Side-chain substitutions in a nanobody designed against a Novosphingobium porin

Target, a Novosphingobium porin or possibly one domain of it: MNCLNLAAIGLHLLSIHEKPGYNDQNYGLYAQSECGFVVGGYYNSYRRPSFQIGWRAETDHLPLFFEIGGVTGYPNHLIEPYAMAGVKLGPLRVGFVPHVTGVNKTSVVHAVVQFKL

Starting binder, a nanobody (VHH) of 120 residues: QWQLVESGGGLVQAGGSLRLSCTASGFTYPPWVMAWYRQTAGNEREWVAFILSSGIAFYAKSVKGRFTISRDNAKNTVYLQMNSLKPEDTAVYYCATLSLSPDLGPLAHWGQGTPVTVSS

A model of the two together, with the target as the first chain:
């Protein structure tokens, strides 16, 4: 696998936040390399632009994926870490960030659609 | 308790049509995504199509233009209209749903499957 080769282009579609007051319209674009490296941008939960960099691992036999990374554009830090796990349905990936007291303020369900190149 | 009930499978000649149906019941949150998968012997399940509660639909490349997915949100029923069937469409077709829980995340459920055979 070559981390410099582009494997897919994706669209950030939406989020659903457990707590009120956050922006659910998290539209954007991302690119994924053959080794699972992800770069992209989206309109974030605070109605600000974000740049993301991360890594996504997908299972071969189960419809599961995991992603970790960092995002910009959130209010308290230049780069916020994130971790997400979820399910795949064809080109759709739906991930979940659980609410962990002391780590994040709300759980989030986030959906993207991805097109293999 | 969640139940998915599929129907409409059977035997059809190549070039023919079938309409599959699947009804979801027993859910706390209505299905956001309803989808069809298929599986041939000795292979992993293959995604065929999905449709969001909004009505936006997506198709696998192998069925685009031949299959149409639709849903009736009042009945929580998804349909797959399969036209111009080919022998390679022979498989067990599974209904699947994805519900979104803010507390638990995405929740997936699977039907038992309905066999489709396309003869040449």

The site is a largely hydrophobic face of the target's β-strands, including Leu14, Ile16, Val87, Leu89, Leu92, Val94, Phe96, Val109 and Ala111. Loops bearing Gly90, Pro91 and the acidic Glu18 border it. The nanobody meets this surface with its three complementarity-determining regions (CDRs) and part of its framework. Residues are numbered sequentially along each chain, not by an antibody scheme.

All structures and binding outcomes here are computer predictions, not measurements. Each round alters the best design so far, called the incumbent, and is judged against it.

1. Changing Phe50 to Trp in CDR2 is predicted to weaken binding. The phenylalanine rests against target Pro91 and Leu92, whereas the variant cannot be placed on the target with confidence. The larger indole probably fits poorly beside this turn, and Phe50 stays.

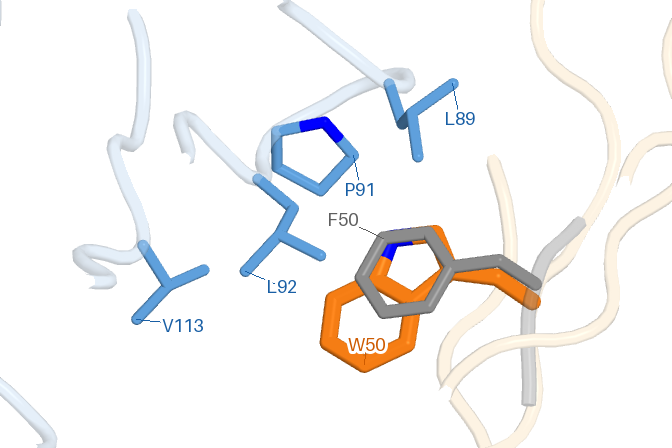
Binder Phe50 to Trp, with the old side chain in gray, the new one in orange, and target Leu89, Pro91, Leu92 and Val113 in blue. These views use one predicted model apiece and draw its polar contacts as dashes; some don't hold up in repeat predictions, and the text doesn't count them.

2. Pro102 to Ala, in CDR3, leaves predicted binding about the same. Proline touches target Glu18 and makes a backbone hydrogen bond to target Ser107. Alanine preserves both interactions and also reaches target Ile16, so the ring appears dispensable. With no clear gain, the incumbent stands.

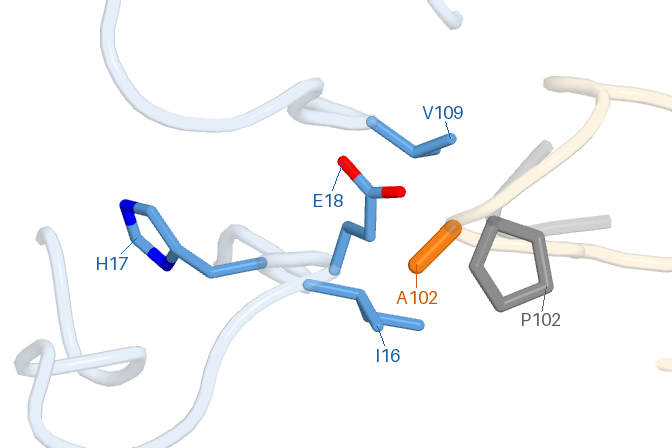
Binder Pro102 to Ala beside target Ile16, His17, Glu18 and Val109.

3. In CDR1, Trp32 to Asn is predicted to weaken binding. The indole covers target Leu14, Leu92 and Ala111, a nonpolar patch that a short, polar amide is unlikely to cover as well. No reliable complex emerges, and tryptophan is retained.

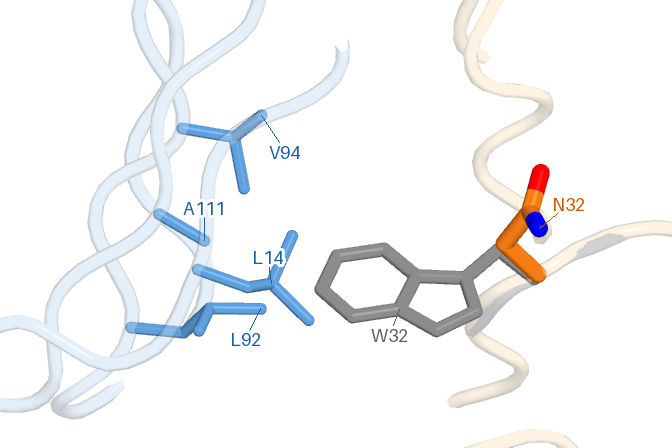
Binder Trp32 to Asn, overlaid on the earlier design's pose, with target Leu14, Leu92, Val94 and Ala111.

4. The CDR3 substitution Pro102 to Asn is expected to weaken binding. The variant's placement is uncertain, so the fate of the contacts with target Glu18 and Ser107 is unknown. Since alanine is tolerated, the cost more likely comes from asparagine's polarity or shape than from losing the ring. Pro102 remains.

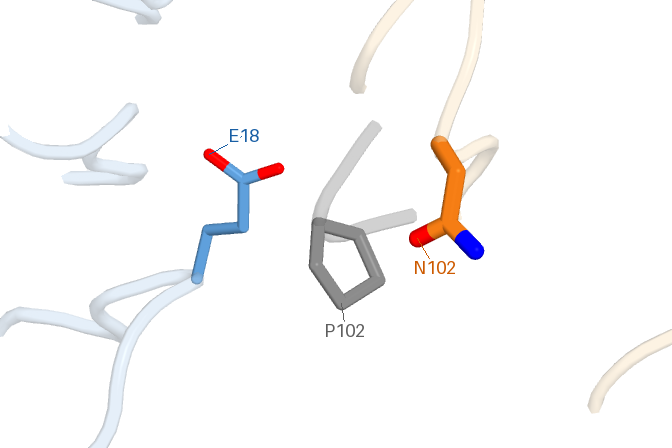
Binder Pro102 to Asn, superimposed on the earlier design's pose, near target Glu18.

5. Ala108 to Leu, in CDR3, is predicted to strengthen binding greatly. Alanine makes no consistent contact, but the longer leucine reaches target Pro63. Binder Tyr37, in the framework, also gains a hydrogen bond to the backbone of target Gly90. The added nonpolar surface may both extend the interface and help seat the framework. This variant becomes the incumbent.

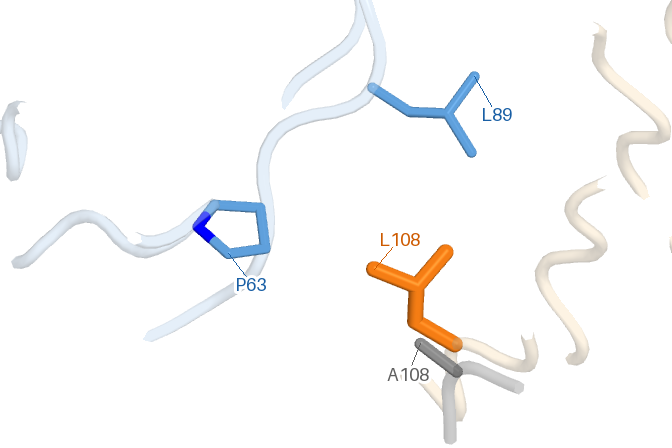
Binder Ala108 to Leu with target Pro63 and Leu89.

6. With Ala35 to Lys in CDR1, predicted binding weakens sharply. In the incumbent, the alanine methyl group lies against target Leu89. Lysine would bring a long, charged chain into this nonpolar contact, which may be why no dependable binding arrangement is found. Alanine is kept.

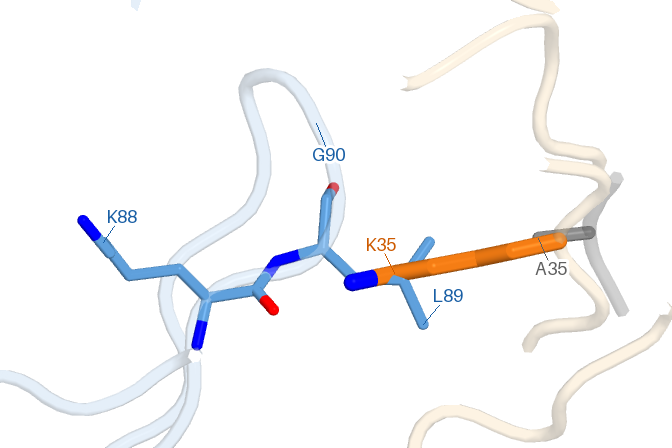
Binder Ala35 to Lys, laid over the earlier design's pose, beside target Lys88, Leu89 and Gly90.

7. Pro106 to Val, in CDR3, is predicted to weaken binding severely. Proline sits on target Val87, Val94 and Phe96, and the valine variant has no well-defined position on the target. Valine is nonpolar and similar in size, so proline's shape or its restraint of the backbone probably matters. The incumbent is unchanged.

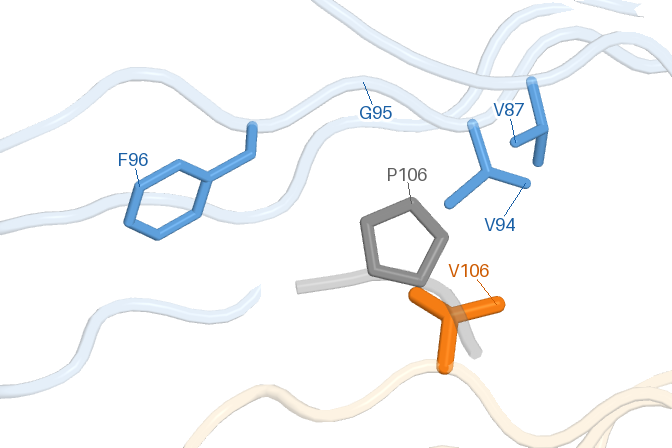
Binder Pro106 to Val with target Val87, Val94, Gly95 and Phe96.

8. Changing Pro106 to Gly is also expected to weaken binding greatly. Glycine offers no side chain to target Val87, Val94 and Phe96, and it makes the loop more flexible. Either effect could account for the lack of a credible complex. Pro106 stays.

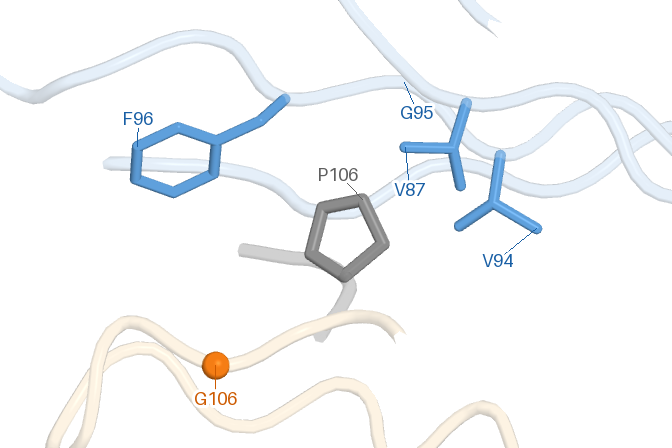
Binder Pro106 to Gly, overlaid on the earlier design's pose, with target Val87, Val94, Gly95 and Phe96.

9. Gly105 to Asp, in CDR3, is predicted to weaken binding markedly. Glycine only grazes target Phe96 and Val109, and the variant cannot be positioned reliably. A carboxylate beside those residues would probably lose contact with water without gaining a polar partner. The substitution is dropped.

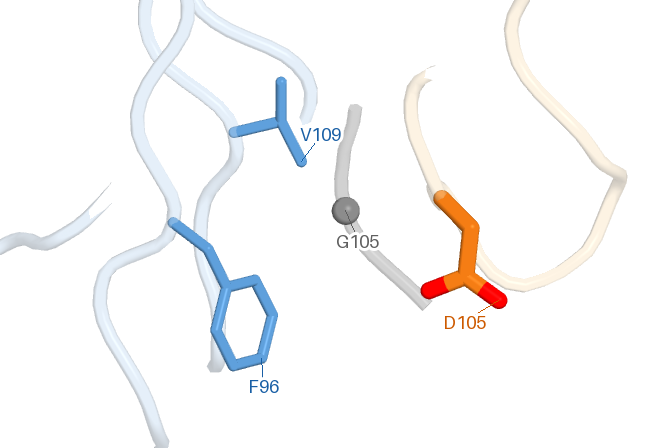
Binder Gly105 to Asp near target Phe96 and Val109.

10. For Gly105 to Glu, the prediction is again much weaker binding. Where glycine brushes target Phe96 and Val109, the longer acid yields no more trustworthy a complex than aspartate does. Their shared charge is the likely liability, and the incumbent holds.

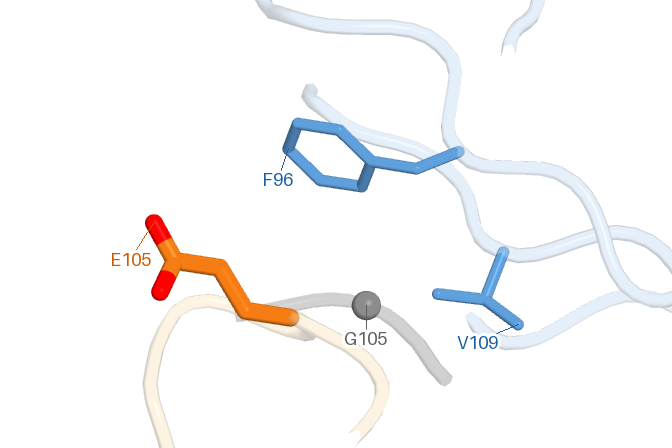
Binder Gly105 to Glu near target Phe96 and Val109.

11. This round combines Ala35 to Leu in CDR1 with Asp103 to His and Pro106 to Ile in CDR3, and is predicted to weaken binding. Leu35 still meets target Leu89. His103 removes a negative charge from near target Glu18 but finds no lasting partner. Ile106 keeps target Val94 and Phe96 while trading Val87 for Gly95. Elsewhere, binder Leu98 gains contact with target Leu89, binder Phe50 loses it, and binder Leu108 leaves target Pro63. The packing seems to shift unfavorably, but no single substitution can be blamed, and none is kept.

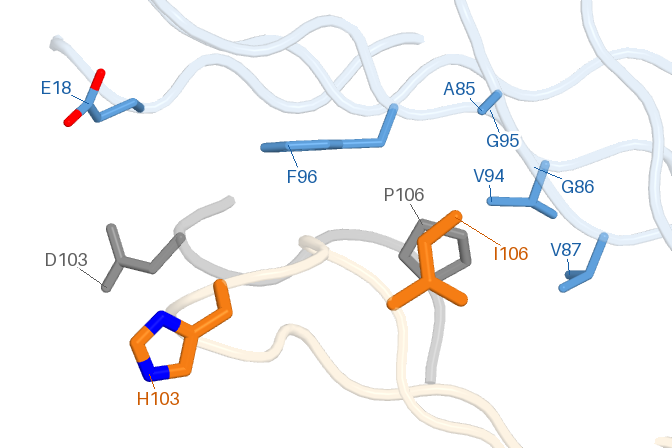
Binder Pro106 to Ile and Asp103 to His among target residues including Glu18, Val87, Val94, Gly95 and Phe96.

12. Trp32 to Ser, in CDR1, is predicted to weaken binding greatly. Serine is probably too small and polar to replace the indole across target Leu14, Leu92 and Ala111. As with asparagine, the modelled complex is too uncertain to interpret, and Trp32 remains.

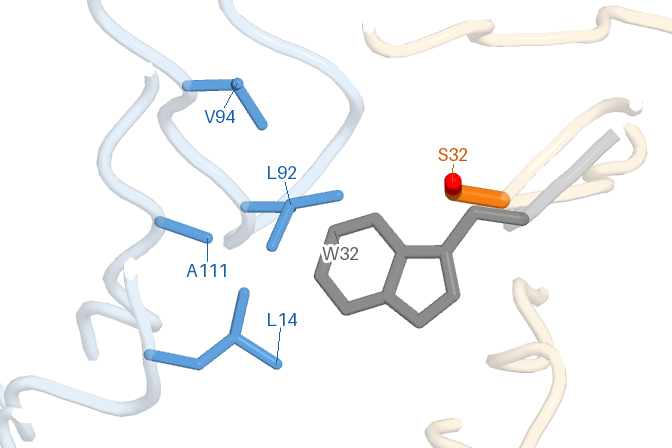
Binder Trp32 to Ser with target Leu14, Leu92, Val94 and Ala111.

13. In CDR3, Leu98 to Ile is predicted to strengthen binding. Leucine contacts target Val87 and Val94, whereas isoleucine contacts Val87 and Leu89, and binder Trp32 picks up Val94. Meanwhile, binder Leu100 loses target Ile16, and binder Pro102 loses its backbone hydrogen bond to target Ser107. Branching nearer the backbone may suit this surface, although the mixed contact changes do not fully explain the gain. Ile98 joins Leu108 in the new incumbent.

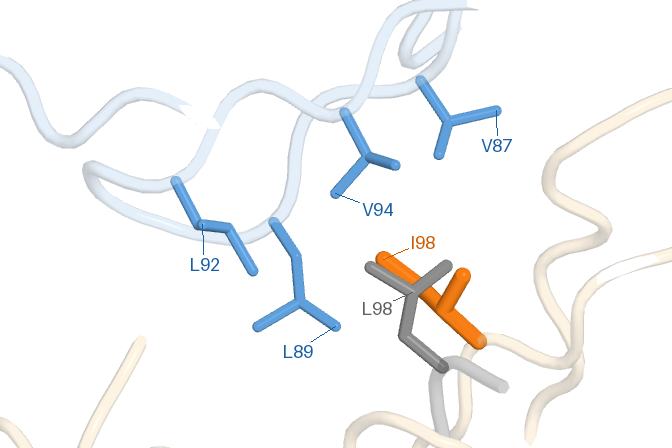
Binder Leu98 to Ile with target Val87, Leu89, Leu92 and Val94.

14. This round combines Phe58 to Leu in CDR2 with Leu104 to Phe and Gly105 to Phe in CDR3, and is predicted to strengthen binding greatly. Both old CDR3 residues merely skim target Phe96. Phe104 now lies among target Ile16, His17, Glu18, Phe96, Ser107, Val108 and Val109, while Phe105 covers target Ala85 and Phe96. Position 58 exchanges target Val113 for Pro91 and Phe115. In addition, binder Trp32 gains target Ser15 and Val109, binder Ile56 reaches target Leu14, and binder Pro106 loses target Val87. The new rings plausibly fill underused space, though no substitution's share is isolated. All three pass into the incumbent.

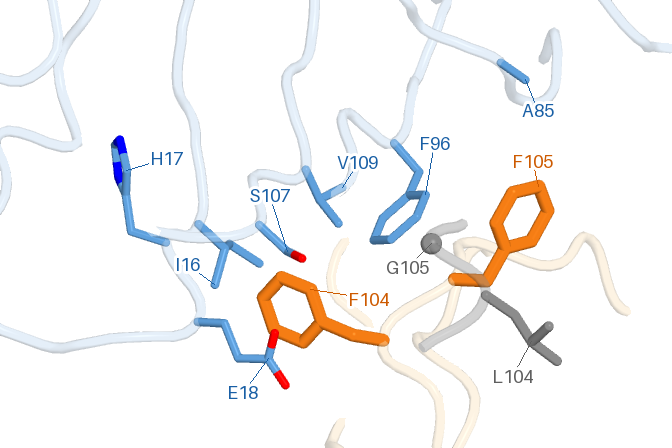
Binder Leu104 to Phe and Gly105 to Phe, with the old binder overlaid on the new pose, among target Ile16, His17, Glu18, Ala85, Phe96, Ser107 and Val109.

15. Phe50 to Tyr, in CDR2, is expected to weaken binding sharply. Phenylalanine now touches target Leu89, Pro91 and Leu92. Tyrosine keeps only the last two, and binder Leu58 loses target Phe115. Together with the tryptophan result, this suggests a snug, nonpolar site with little tolerance for extra bulk or a polar group. Phe50 is retained.

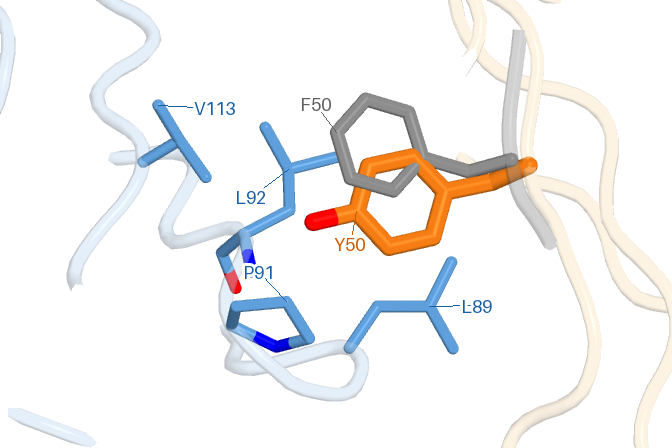
Binder Phe50 to Tyr with target Leu89, Pro91, Leu92 and Val113.

16. Asp103 to Ile, in CDR3, makes no appreciable difference to predicted binding. Either side chain has only a glancing contact with target Phe96. Added hydrophobicity presumably earns little where so little is buried, and the incumbent keeps Asp103.

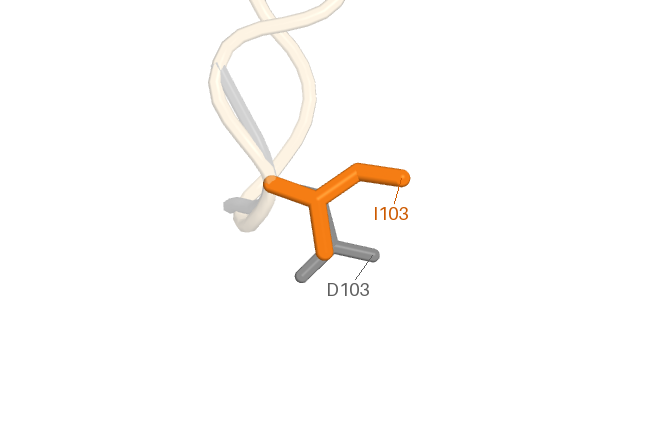
Binder Asp103 to Ile, with no target residue near enough to be drawn.

17. Changing Ile98 to Tyr in CDR3 is predicted to weaken binding severely. In the incumbent, isoleucine nestles among target Val87, Leu89 and Val94. A long, hydroxyl-tipped ring probably cannot fit a space that accepts leucine or isoleucine, and no convincing complex is obtained. Ile98 stays.

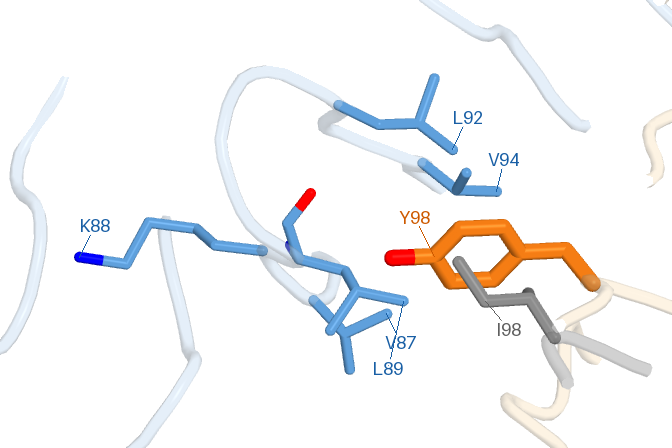
Binder Ile98 to Tyr with target Val87, Lys88, Leu89, Leu92 and Val94.

18. Together, Trp32 to Phe in CDR1, Ile56 to Leu in CDR2 and Phe104 to Gly in CDR3 are predicted to weaken binding greatly. Phe32 retains target Leu14 and Ala111 but gives up Ser15, Ile16, Val94, Val109 and His110. Leu56 no longer holds target Leu14, and Gly104 only brushes target Phe96 and Val109. Binder Leu58 trades target Pro91 for Val113, while binder Pro106 trades target Phe96 and Val109 for Val87. Lost aromatic surface is a likely cause, although the three effects cannot be separated. The incumbent stands.

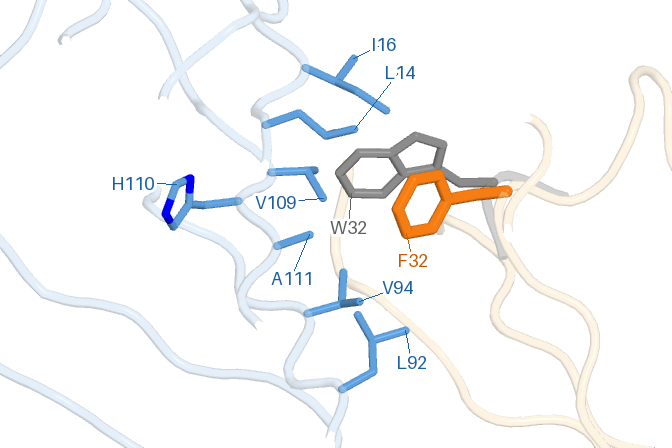
Binder Trp32 to Phe with target Leu14, Ile16, Leu92, Val94, Val109, His110 and Ala111.

The best design overall comes from round 14 and is predicted to bind far more strongly than the start. It carries Phe58 to Leu, Leu98 to Ile, Leu104 to Phe, Gly105 to Phe and Ala108 to Leu.

Its sequence: QWQLVESGGGLVQAGGSLRLSCTASGFTYPPWVMAWYRQTAGNEREWVAFILSSGIALYAKSVKGRFTISRDNAKNTVYLQMNSLKPEDTAVYYCATISLSPDFFPLLHWGQGTPVTVSS

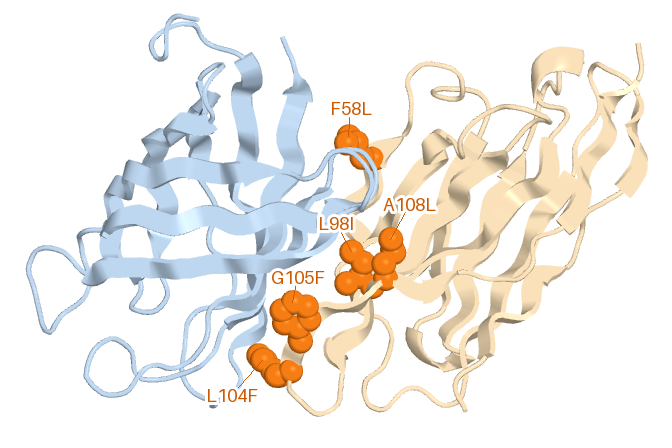
The whole final complex, with the target in pale blue, the binder in pale orange and the side chains that differ from the start as orange spheres.

Against this target, the predictions favor broad, closely fitted nonpolar packing. The widest contacts come from two large aromatics on the binder, Trp32 over target Leu14, Val94 and Ala111, and Phe104 among target Ile16, Phe96 and Val109. Binder Phe105 and Leu58 extend the coverage, though they and Phe104 are supported only as a group. The binder's position 98 does best with isoleucine, 106 with proline, and 108 with a leucine long enough to reach target Pro63. Around the target's turn from Leu89 to Leu92, the favored binder keeps Ala35 and Phe50, with framework Trp47 lying on the turn and Tyr37 hydrogen-bonded to its backbone.

The predictions disfavor lysine at binder position 35, acids at 105, small polar residues at 32, tyrosine at 98 and rings larger than phenylalanine at 50. Positions 102 and 103 accept alanine and isoleucine respectively without benefit, while asparagine at 102 is best avoided. Extra hydrophobic surface is expected to help only where it both reaches the target and fits the space available.